A nanobody against the ribosome maturation factor RimM

The surface of RimM that this nanobody covers is largely hydrophobic, formed by short stretches of strand, the neighbouring loops and the C-terminal end of the chain. The protein comes from Actinomycetes, and the sequence used may represent a single domain.

Target sequence: MFIVDTADLPTIDDPDEFYDHELEGMRVITVDGTAVGVVREVLHTAAGELLSVKADPDGREVLVPFVSAIVTSVSRETSTVCIDPPDGLLNLDQV

Starting nanobody: DVQLQASGGGSVQAGGSLRLSCVASQNVDSFIAIGWYRQVPGSQRERVALILLGLPLYAGSVEGRFTISRDNAKNSIYLQMNNLKPEDSAVYYCRAIKDSDYWGQGTQVTVSS

The predicted pose of the binder on its target:
Amino acid sequence: MFIVDTADLPTIDDPDEFYDHELEGMRVITVDGTAVGVVREVLHTAAGELLSVKADPDGREVLVPFVSAIVTSVSRETSTVCIDPPDGLLNLDQV
Amino acid sequence: DVQLQASGGGSVQAGGSLRLSCVASQNVDSFIAIGWYRQVPGSQRERVALILLGLPLYAGSVEGRFTISRDNAKNSIYLQMNNLKPEDSAVYYCRAIKDSDYWGQGTQVTVSS
Repeated sequence: MFIVDTADLPTIDDPDEFYDHELEGMRVITVDGTAVGVVREVLHTAAGELLSVKADPDGREVLVPFVSAIVTSVSRETSTVCIDPPDGLLNLDQV
Repeated sequence: DVQLQASGGGSVQAGGSLRLSCVASQNVDSFIAIGWYRQVPGSQRERVALILLGLPLYAGSVEGRFTISRDNAKNSIYLQMNNLKPEDSAVYYCRAIKDSDYWGQGTQVTVSS
């Protein structure tokens, strides 16, 4: 089998790779470096997992799908989730 | 390119029911999110009901009265609105998120006391 350096190659399409408690408390940032907030909870749905993020600075809930189309990296070492969300995803309450 | 066509608005008396329909140009399950927003003049569009990765999210003011549903065979979502109140009067918009943010044309709902 091929040897893969997993330190920099998280599998986003495999939600079972991360336990809820590993994700809880991680900081969420966008690919351009903008801070979004901190993961408070992982919600489990029929279609996958959602990160419930307490947003900076207003503390409102932002729901982020834990899928490879959105989550570009997850680092246990820095406790950081990096996301590249489509327009509108981070503001689902009001537009 | 995503096209969304909303319909089903109208006028009803308070306590009445309406069902909104939104037909998408592609399978509903292909969207990260799809659902309903509403707007009264002078306000932002507010979430009414949204399916996010299969999880229905309702505004607190409509929970228990409104139900979002989908029919993948018809590329459609629906909003069943029961026990309508004058406060529910608004233009209702269908929204979908995939690679971008897409909106349909509005449909007017008017609830008379």

Residues are numbered sequentially along each chain, without an antibody numbering scheme. All structures here are computed, as is every judgement that a replacement strengthens, weakens or preserves binding; none is measured.

In the starting model, the binder's CDR2 lies across target T45, L50, L63, P65 and V67, while I32 of CDR1 rests on target I70 and P86. CDR3 meets the target loop from P86 to G88, and the framework holds the target's tail, L92 to V95. Each step alters the working design, the best obtained so far, which is initially this starting nanobody.

(1) With D to Y at position 101, in CDR3, the predicted interaction loses strength against the working design. The tyrosine lies against target D87, as the aspartate does. Elsewhere the framework gains some contact with the tail, but binder Q44, L52 and I97 lose their packing on target Q94, L92 and G88, respectively. The bulky ring may disturb how the binder sits, and the aspartate is retained.

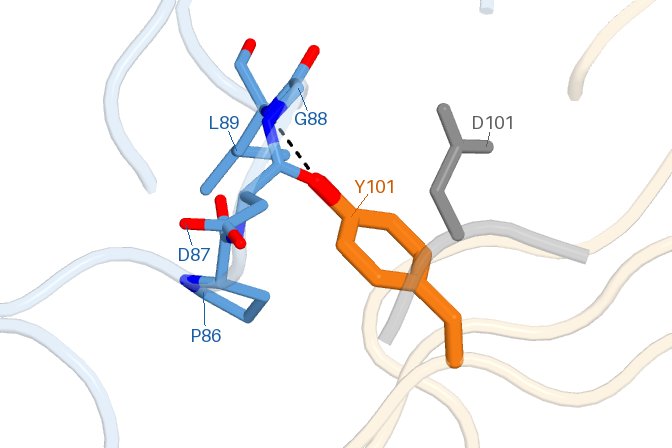
D to Y at position 101 beside target P86, D87, G88 and L89, with the old side chain in gray, the new one in orange and target residues in blue. Dashes in these pictures mark polar contacts in a single prediction; the text counts only contacts that most of the models share.

(2) Taken alone, the variant with D to S at position 99 is expected to bind about as tightly as the working design. This CDR3 aspartate only grazes target P86, and serine grazes P86 and D87. So peripheral a charge seems to matter little, and the replacement is not adopted.

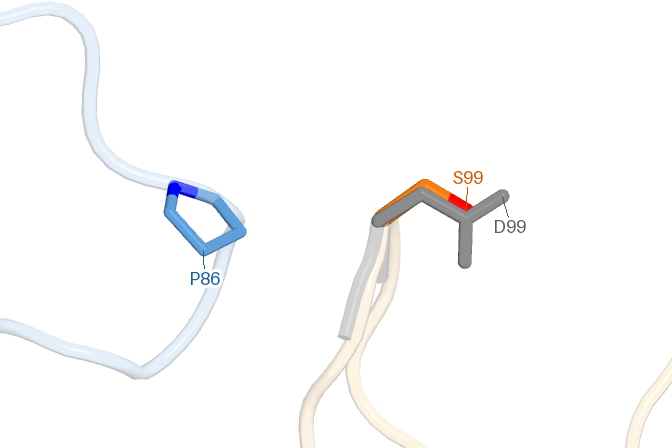
D to S at position 99, shown with target P86.

(3) Where L to V is made at position 57, in CDR2, the binder's predicted affinity slips. Leucine packs against the strand residue L63 of the target, which valine hardly reaches. Both are hydrophobic, so the missing carbon and shorter reach probably account for the loss. Leucine stays.

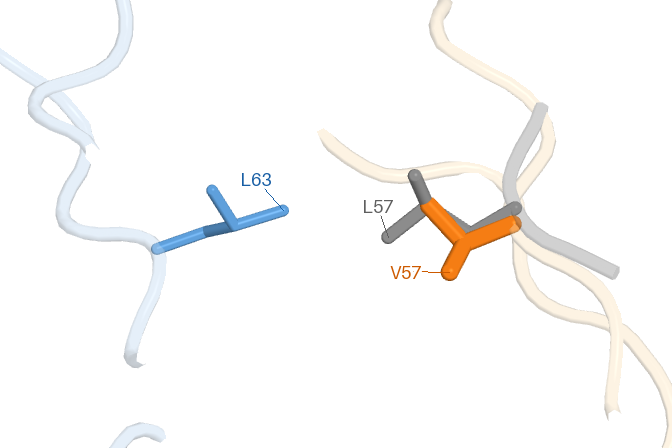
L to V at position 57, shown with target L63.

(4) Combining L to Y at position 50 with R to Q at position 95 yields a binder predicted to grip the target far less firmly. In CDR2, the tyrosine keeps the leucine's packing on target L92. In CDR3, glutamine gives up the arginine's light contacts with target G88, N91, L92 and V95. Despite small gains elsewhere, the hold on the tail loosens: binder Q44 leaves target Q94 and V95, and binder R45 loses its backbone hydrogen bond to V95. The loss cannot be assigned to either replacement alone, and both are discarded.

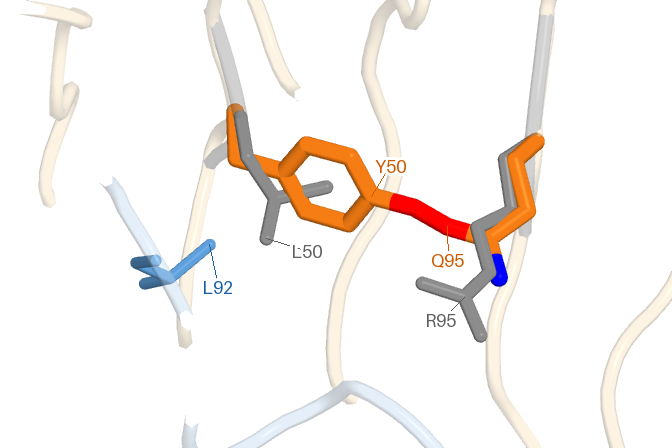
L to Y at position 50 and R to Q at position 95 with target L92, the old binder laid onto the new pose.

(5) With G to R at position 54, in CDR2, the modelled interaction keeps roughly the strength of the working design. Arginine packs on target A47, which glycine only brushes, while binder L55 comes away from target L50. The gain and loss may cancel, and glycine is kept.

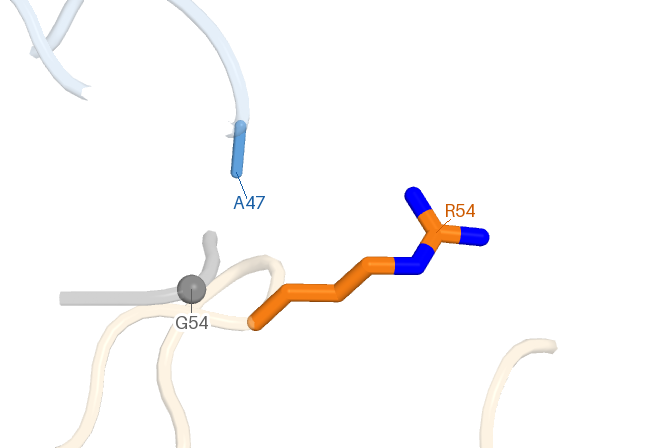
G to R at position 54, shown with target A47.

(6) The variant with L to V at position 52 is predicted to bind about as tightly as the working design. This CDR2 leucine sits among target L50, L63 and L92, and valine retains only L50. Binder I32 gains target P65, while binder Q44 and L55 lose target Q94 and T45. The contacts do not explain why so little changes, although valine does keep the site aliphatic. The working design is unaltered.

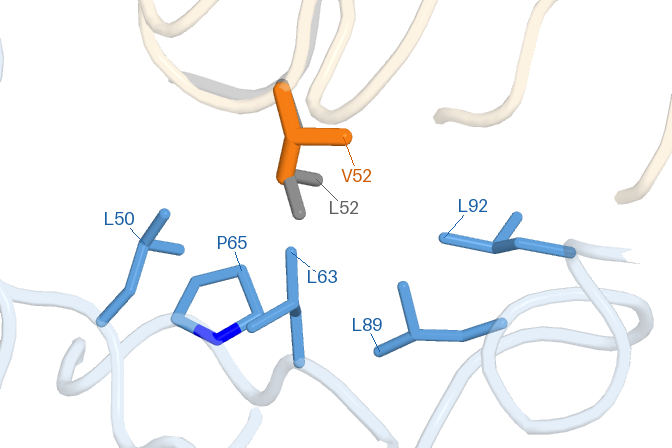
L to V at position 52 among target L50, L63, P65, L89 and L92.

(7) Where L to E is made at position 50, computed affinity falls. Leucine packs on target L92, whereas glutamate makes only glancing contact with target L89, and the binder shifts. Binder R47 and R95 find new hydrogen bonds to the target backbone at L89 and D87, but binder Y37 loses both its hydrogen bond and its packing with L92. A carboxylate is probably a poor partner for this leucine-rich patch, and it is not carried forward.

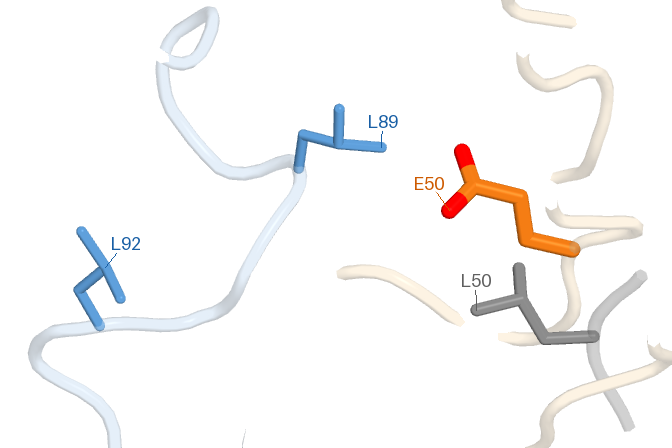
L to E at position 50, shown with target L89 and L92.

(8) I to V at position 97, in CDR3, yields a binder expected to grip about as firmly as the working design. Either side chain packs on target P86 and G88. Binder R47 loses its salt bridge and backbone hydrogen bond with target D93, and binder Q44 leaves target V95, perhaps offset by new packing of binder A33 and R45 on the tail. Isoleucine remains.

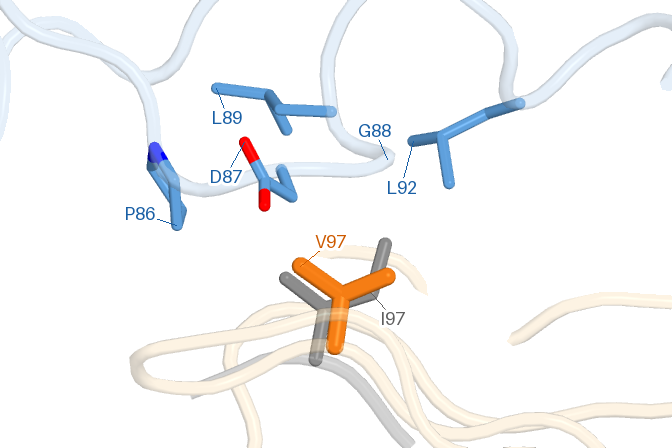
I to V at position 97 beside target P86, D87, G88, L89 and L92.

(9) With I to M at position 97 and S to R at position 100, the predicted interaction gains strength. Where isoleucine lies on target P86 and G88, the longer, more flexible methionine reaches L89 and L92. Serine skims target P86 and D87, and arginine has no stable partner. Binder Y37 also gains target V95, while binder L55 leaves target T45. Better hydrophobic packing is a plausible cause, but the arginine's positive charge could also suit this acidic target, and the two effects are not separated. Both replacements enter the working design.

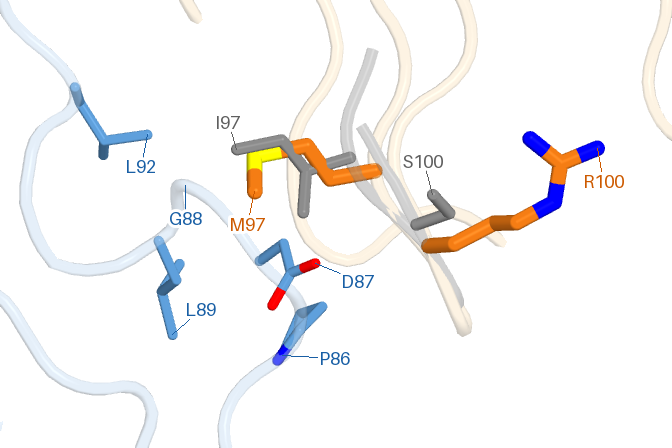
I to M at position 97 and S to R at position 100 beside target P86, D87, G88, L89 and L92.

(10) The variant with I to L at position 32 and L to A at position 52 is expected to bind far less tightly than the working design. Beforehand, binder I32 packs on target P65 and I70, and binder L52 on target L50, L63 and L92. Afterwards the binder cannot be placed with confidence, so no new contacts can be described. Alanine could leave a cavity among the leucines, but this step alone cannot apportion the loss. Neither replacement is kept.

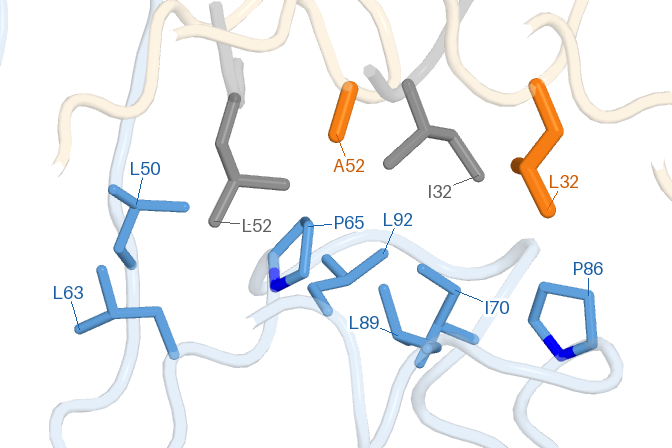
I to L at position 32 and L to A at position 52, with target L50, L63, P65, I70, P86, L89 and L92.

(11) Where L to F is made at position 52, predicted affinity drops steeply. Phenylalanine keeps the leucine's contacts with target L50, L63 and L92 and adds P65 and L89. More contact need not mean a better fit: the rigid ring may crowd a space suited to a smaller side chain. Leucine is retained.

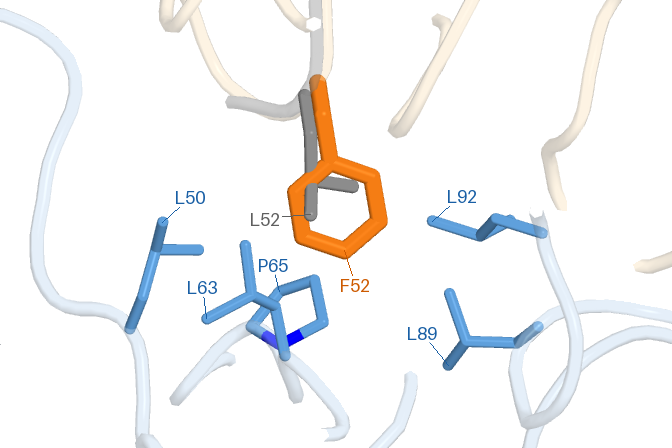
L to F at position 52 among target L50, L63, P65, L89 and L92.

(12) L to Y at position 53, in CDR2, yields a binder predicted to grip more firmly. Leucine here packs on target A47, G48, L50, P65 and V67, and its backbone hydrogen-bonds to target T45. Tyrosine preserves all of this, extends the packing to E49 and adds a hydrogen bond to the backbone of A47. Although binder M97 loses target L92, this site appears to have room for a broad ring and a use for a polar group. Tyrosine joins the working design.

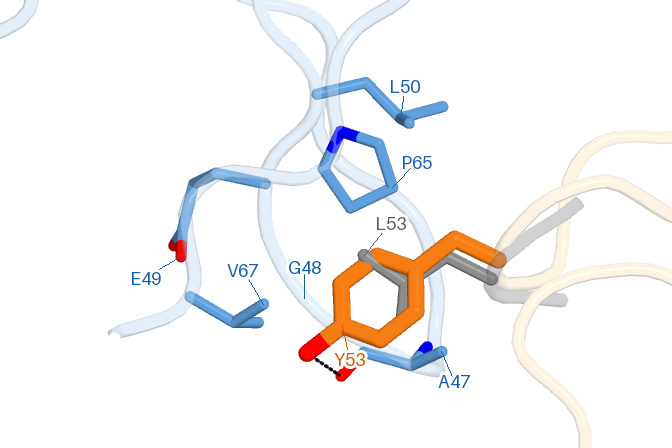
L to Y at position 53 beside target A47, G48, E49, L50, P65 and V67.

(13) With R to N at position 95, the computed interaction loses strength against the working design. Arginine lightly touches target G88, L92 and V95, whereas asparagine makes no lasting contact, and binder Q44 loses its packing on target V95. The arginine's length, or its charge near an acidic part of the target, may matter more than its faint contacts suggest. It is retained.

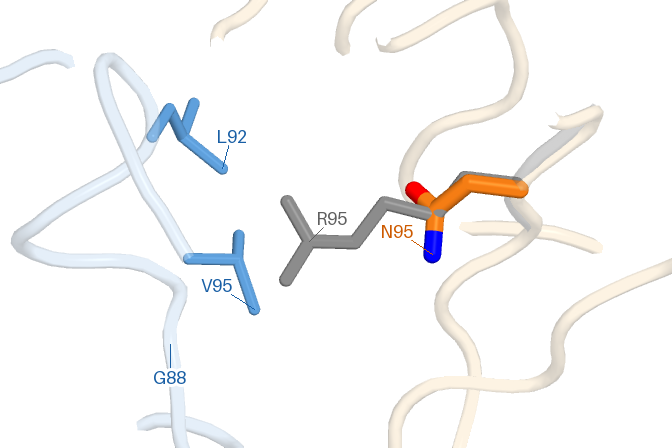
R to N at position 95, shown with target G88, L92 and V95.

(14) Taken alone, the variant with L to T at position 52 is predicted to bind far less tightly. Leucine packs among target L50, L63 and L92, but with threonine no reliable binding position emerges. Threonine is close in shape to the valine tolerated in step 6, on an earlier design, which suggests that the difficulty lies in placing a hydroxyl among leucines. The replacement is rejected.

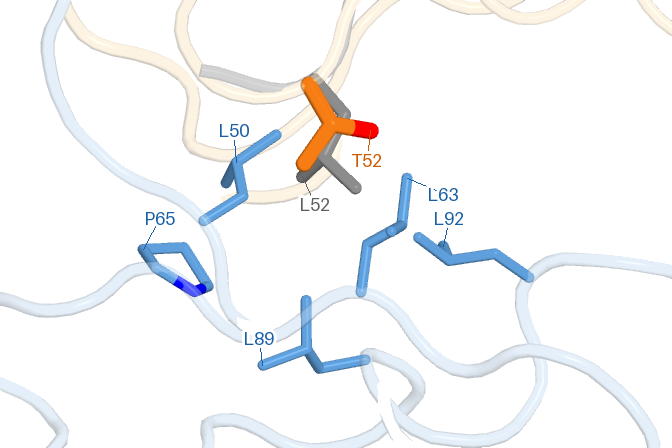
L to T at position 52, with target L50, L63, P65, L89 and L92.

(15) Where D to N is made at position 101, modelled affinity climbs. In the working design the aspartate now only skirts target D87, whereas asparagine hydrogen-bonds to that residue's backbone. The amide can donate a hydrogen bond and removes a negative charge beside another. The tyrosine of step 1 also removes the charge yet fares worse, so compact size and the new bond probably matter. Asparagine is carried forward.

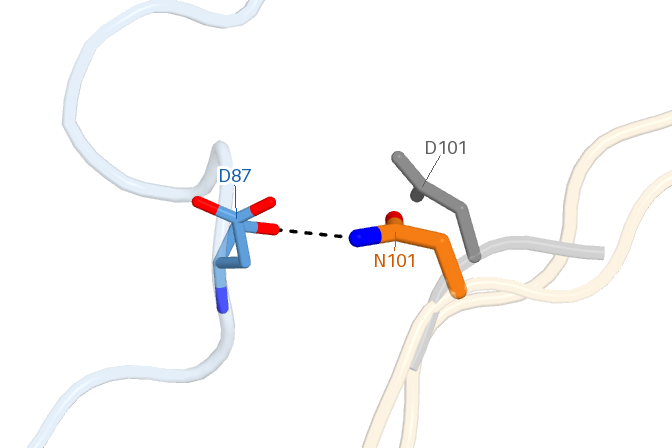
D to N at position 101, shown with target D87.

(16) I to L at position 32 yields a binder expected to grip about as firmly as the working design. Isoleucine packs on target I70, and leucine adds P65 and P86 without evident benefit. This tolerance points to the alanine at position 52 as the likelier cause of the loss in step 10, although the design has since changed. Isoleucine stays.

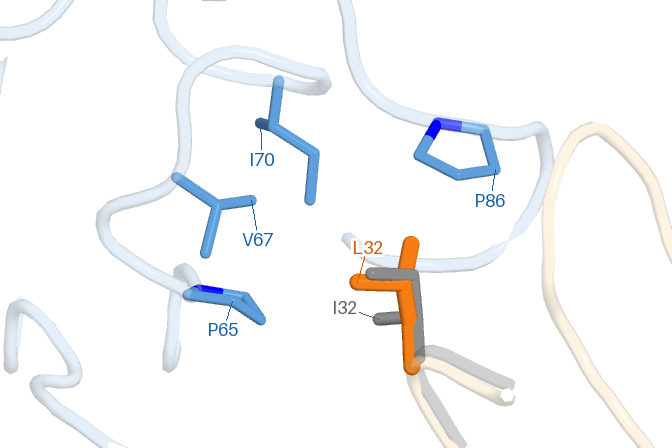
I to L at position 32 beside target P65, V67, I70 and P86.

(17) With R to I at position 95, the predicted interaction weakens. Arginine brushes target D87, G88, L92 and V95, and isoleucine only V95. Binder I32 and M97 gain some packing, but binder Y37 no longer packs on target L92, and binder Q44 leaves target Q94 and V95. Every variant lacking this arginine loses Q44 packing on the tail, suggesting that it helps seat that segment. Arginine is kept.

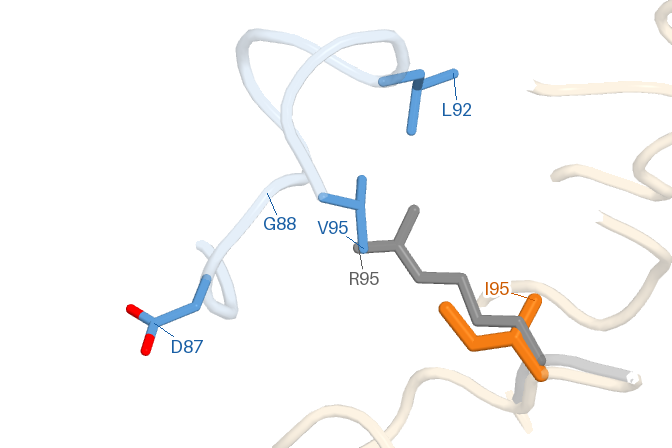
R to I at position 95, shown with target D87, G88, L92 and V95.

(18) The variant with P to I at position 56, in CDR2, is expected to bind about as tightly as the working design. Neither residue makes persistent contact with the target, and the neighbouring binder L55 loses its packing on target L50 at no apparent cost. Proline remains.

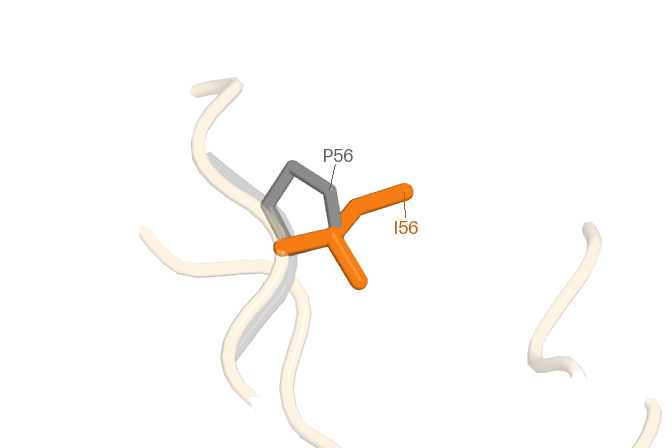
P to I at position 56, with no target residue near enough to be drawn.

(19) Where L to F is made at position 52, now in the presence of binder Y53 and N101, predicted affinity falls sharply. As in step 11, the ring adds target P65 and L89 to the leucine's contacts, and this time binder I32 also loses target I70. The repeated result supports a size limit at this site, and leucine is retained.

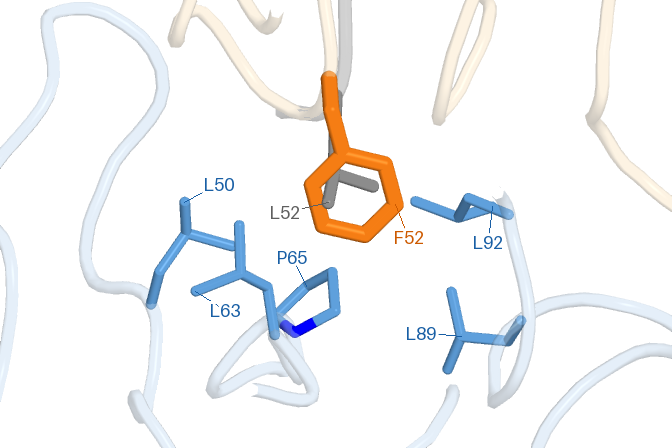
L to F at position 52 in the later design, among target L50, L63, P65, L89 and L92.

The best design overall is that of step 15, which carries L to Y at position 53, I to M at position 97, S to R at position 100 and D to N at position 101. It is predicted to bind far more strongly than the starting nanobody, and its interface is modelled with confidence.

Final design: DVQLQASGGGSVQAGGSLRLSCVASQNVDSFIAIGWYRQVPGSQRERVALILYGLPLYAGSVEGRFTISRDNAKNSIYLQMNNLKPEDSAVYYCRAMKDRNYWGQGTQVTVSS

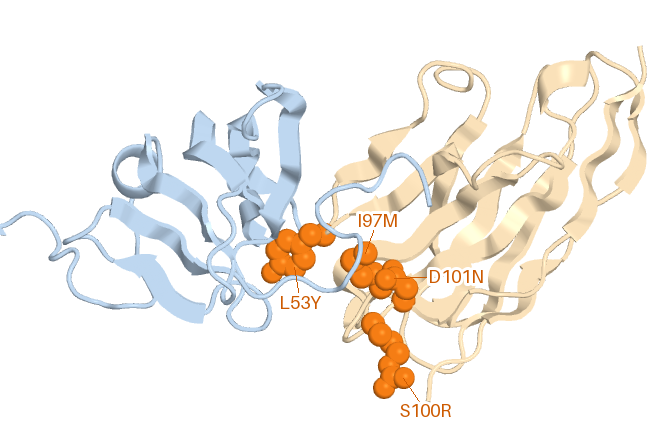
The whole final complex, with the target in pale blue, the binder in pale orange and the side chains that differ from the start as orange spheres.

For this target, the predictions favor a medium-sized aliphatic side chain at binder position 52, among target L50, L63 and L92, with leucine preserved and valine tolerated. They favor flanking leucines at positions 50 and 57, and tyrosine at 53, which spreads over target A47 to L50 and hydrogen-bonds to the backbone. Isoleucine or leucine serves at 32, against target I70. In CDR3 they favor arginine at 95, a small neutral hydrogen-bond donor at 101 beside target D87, and methionine at 97 with arginine at 100, tested only as a pair. Framework residues Y37, Q44, R45, R47 and W103, never replaced here, hold the target's tail through packing, backbone hydrogen bonds and a salt bridge to D93.

The predictions weigh against an aromatic, polar or probably very small residue at binder position 52, an acidic one at 50, a shorter one at 57, a bulky ring at 101, and loss of the arginine at 95. The replacements tried at positions 54, 56 and 99 make little predicted difference.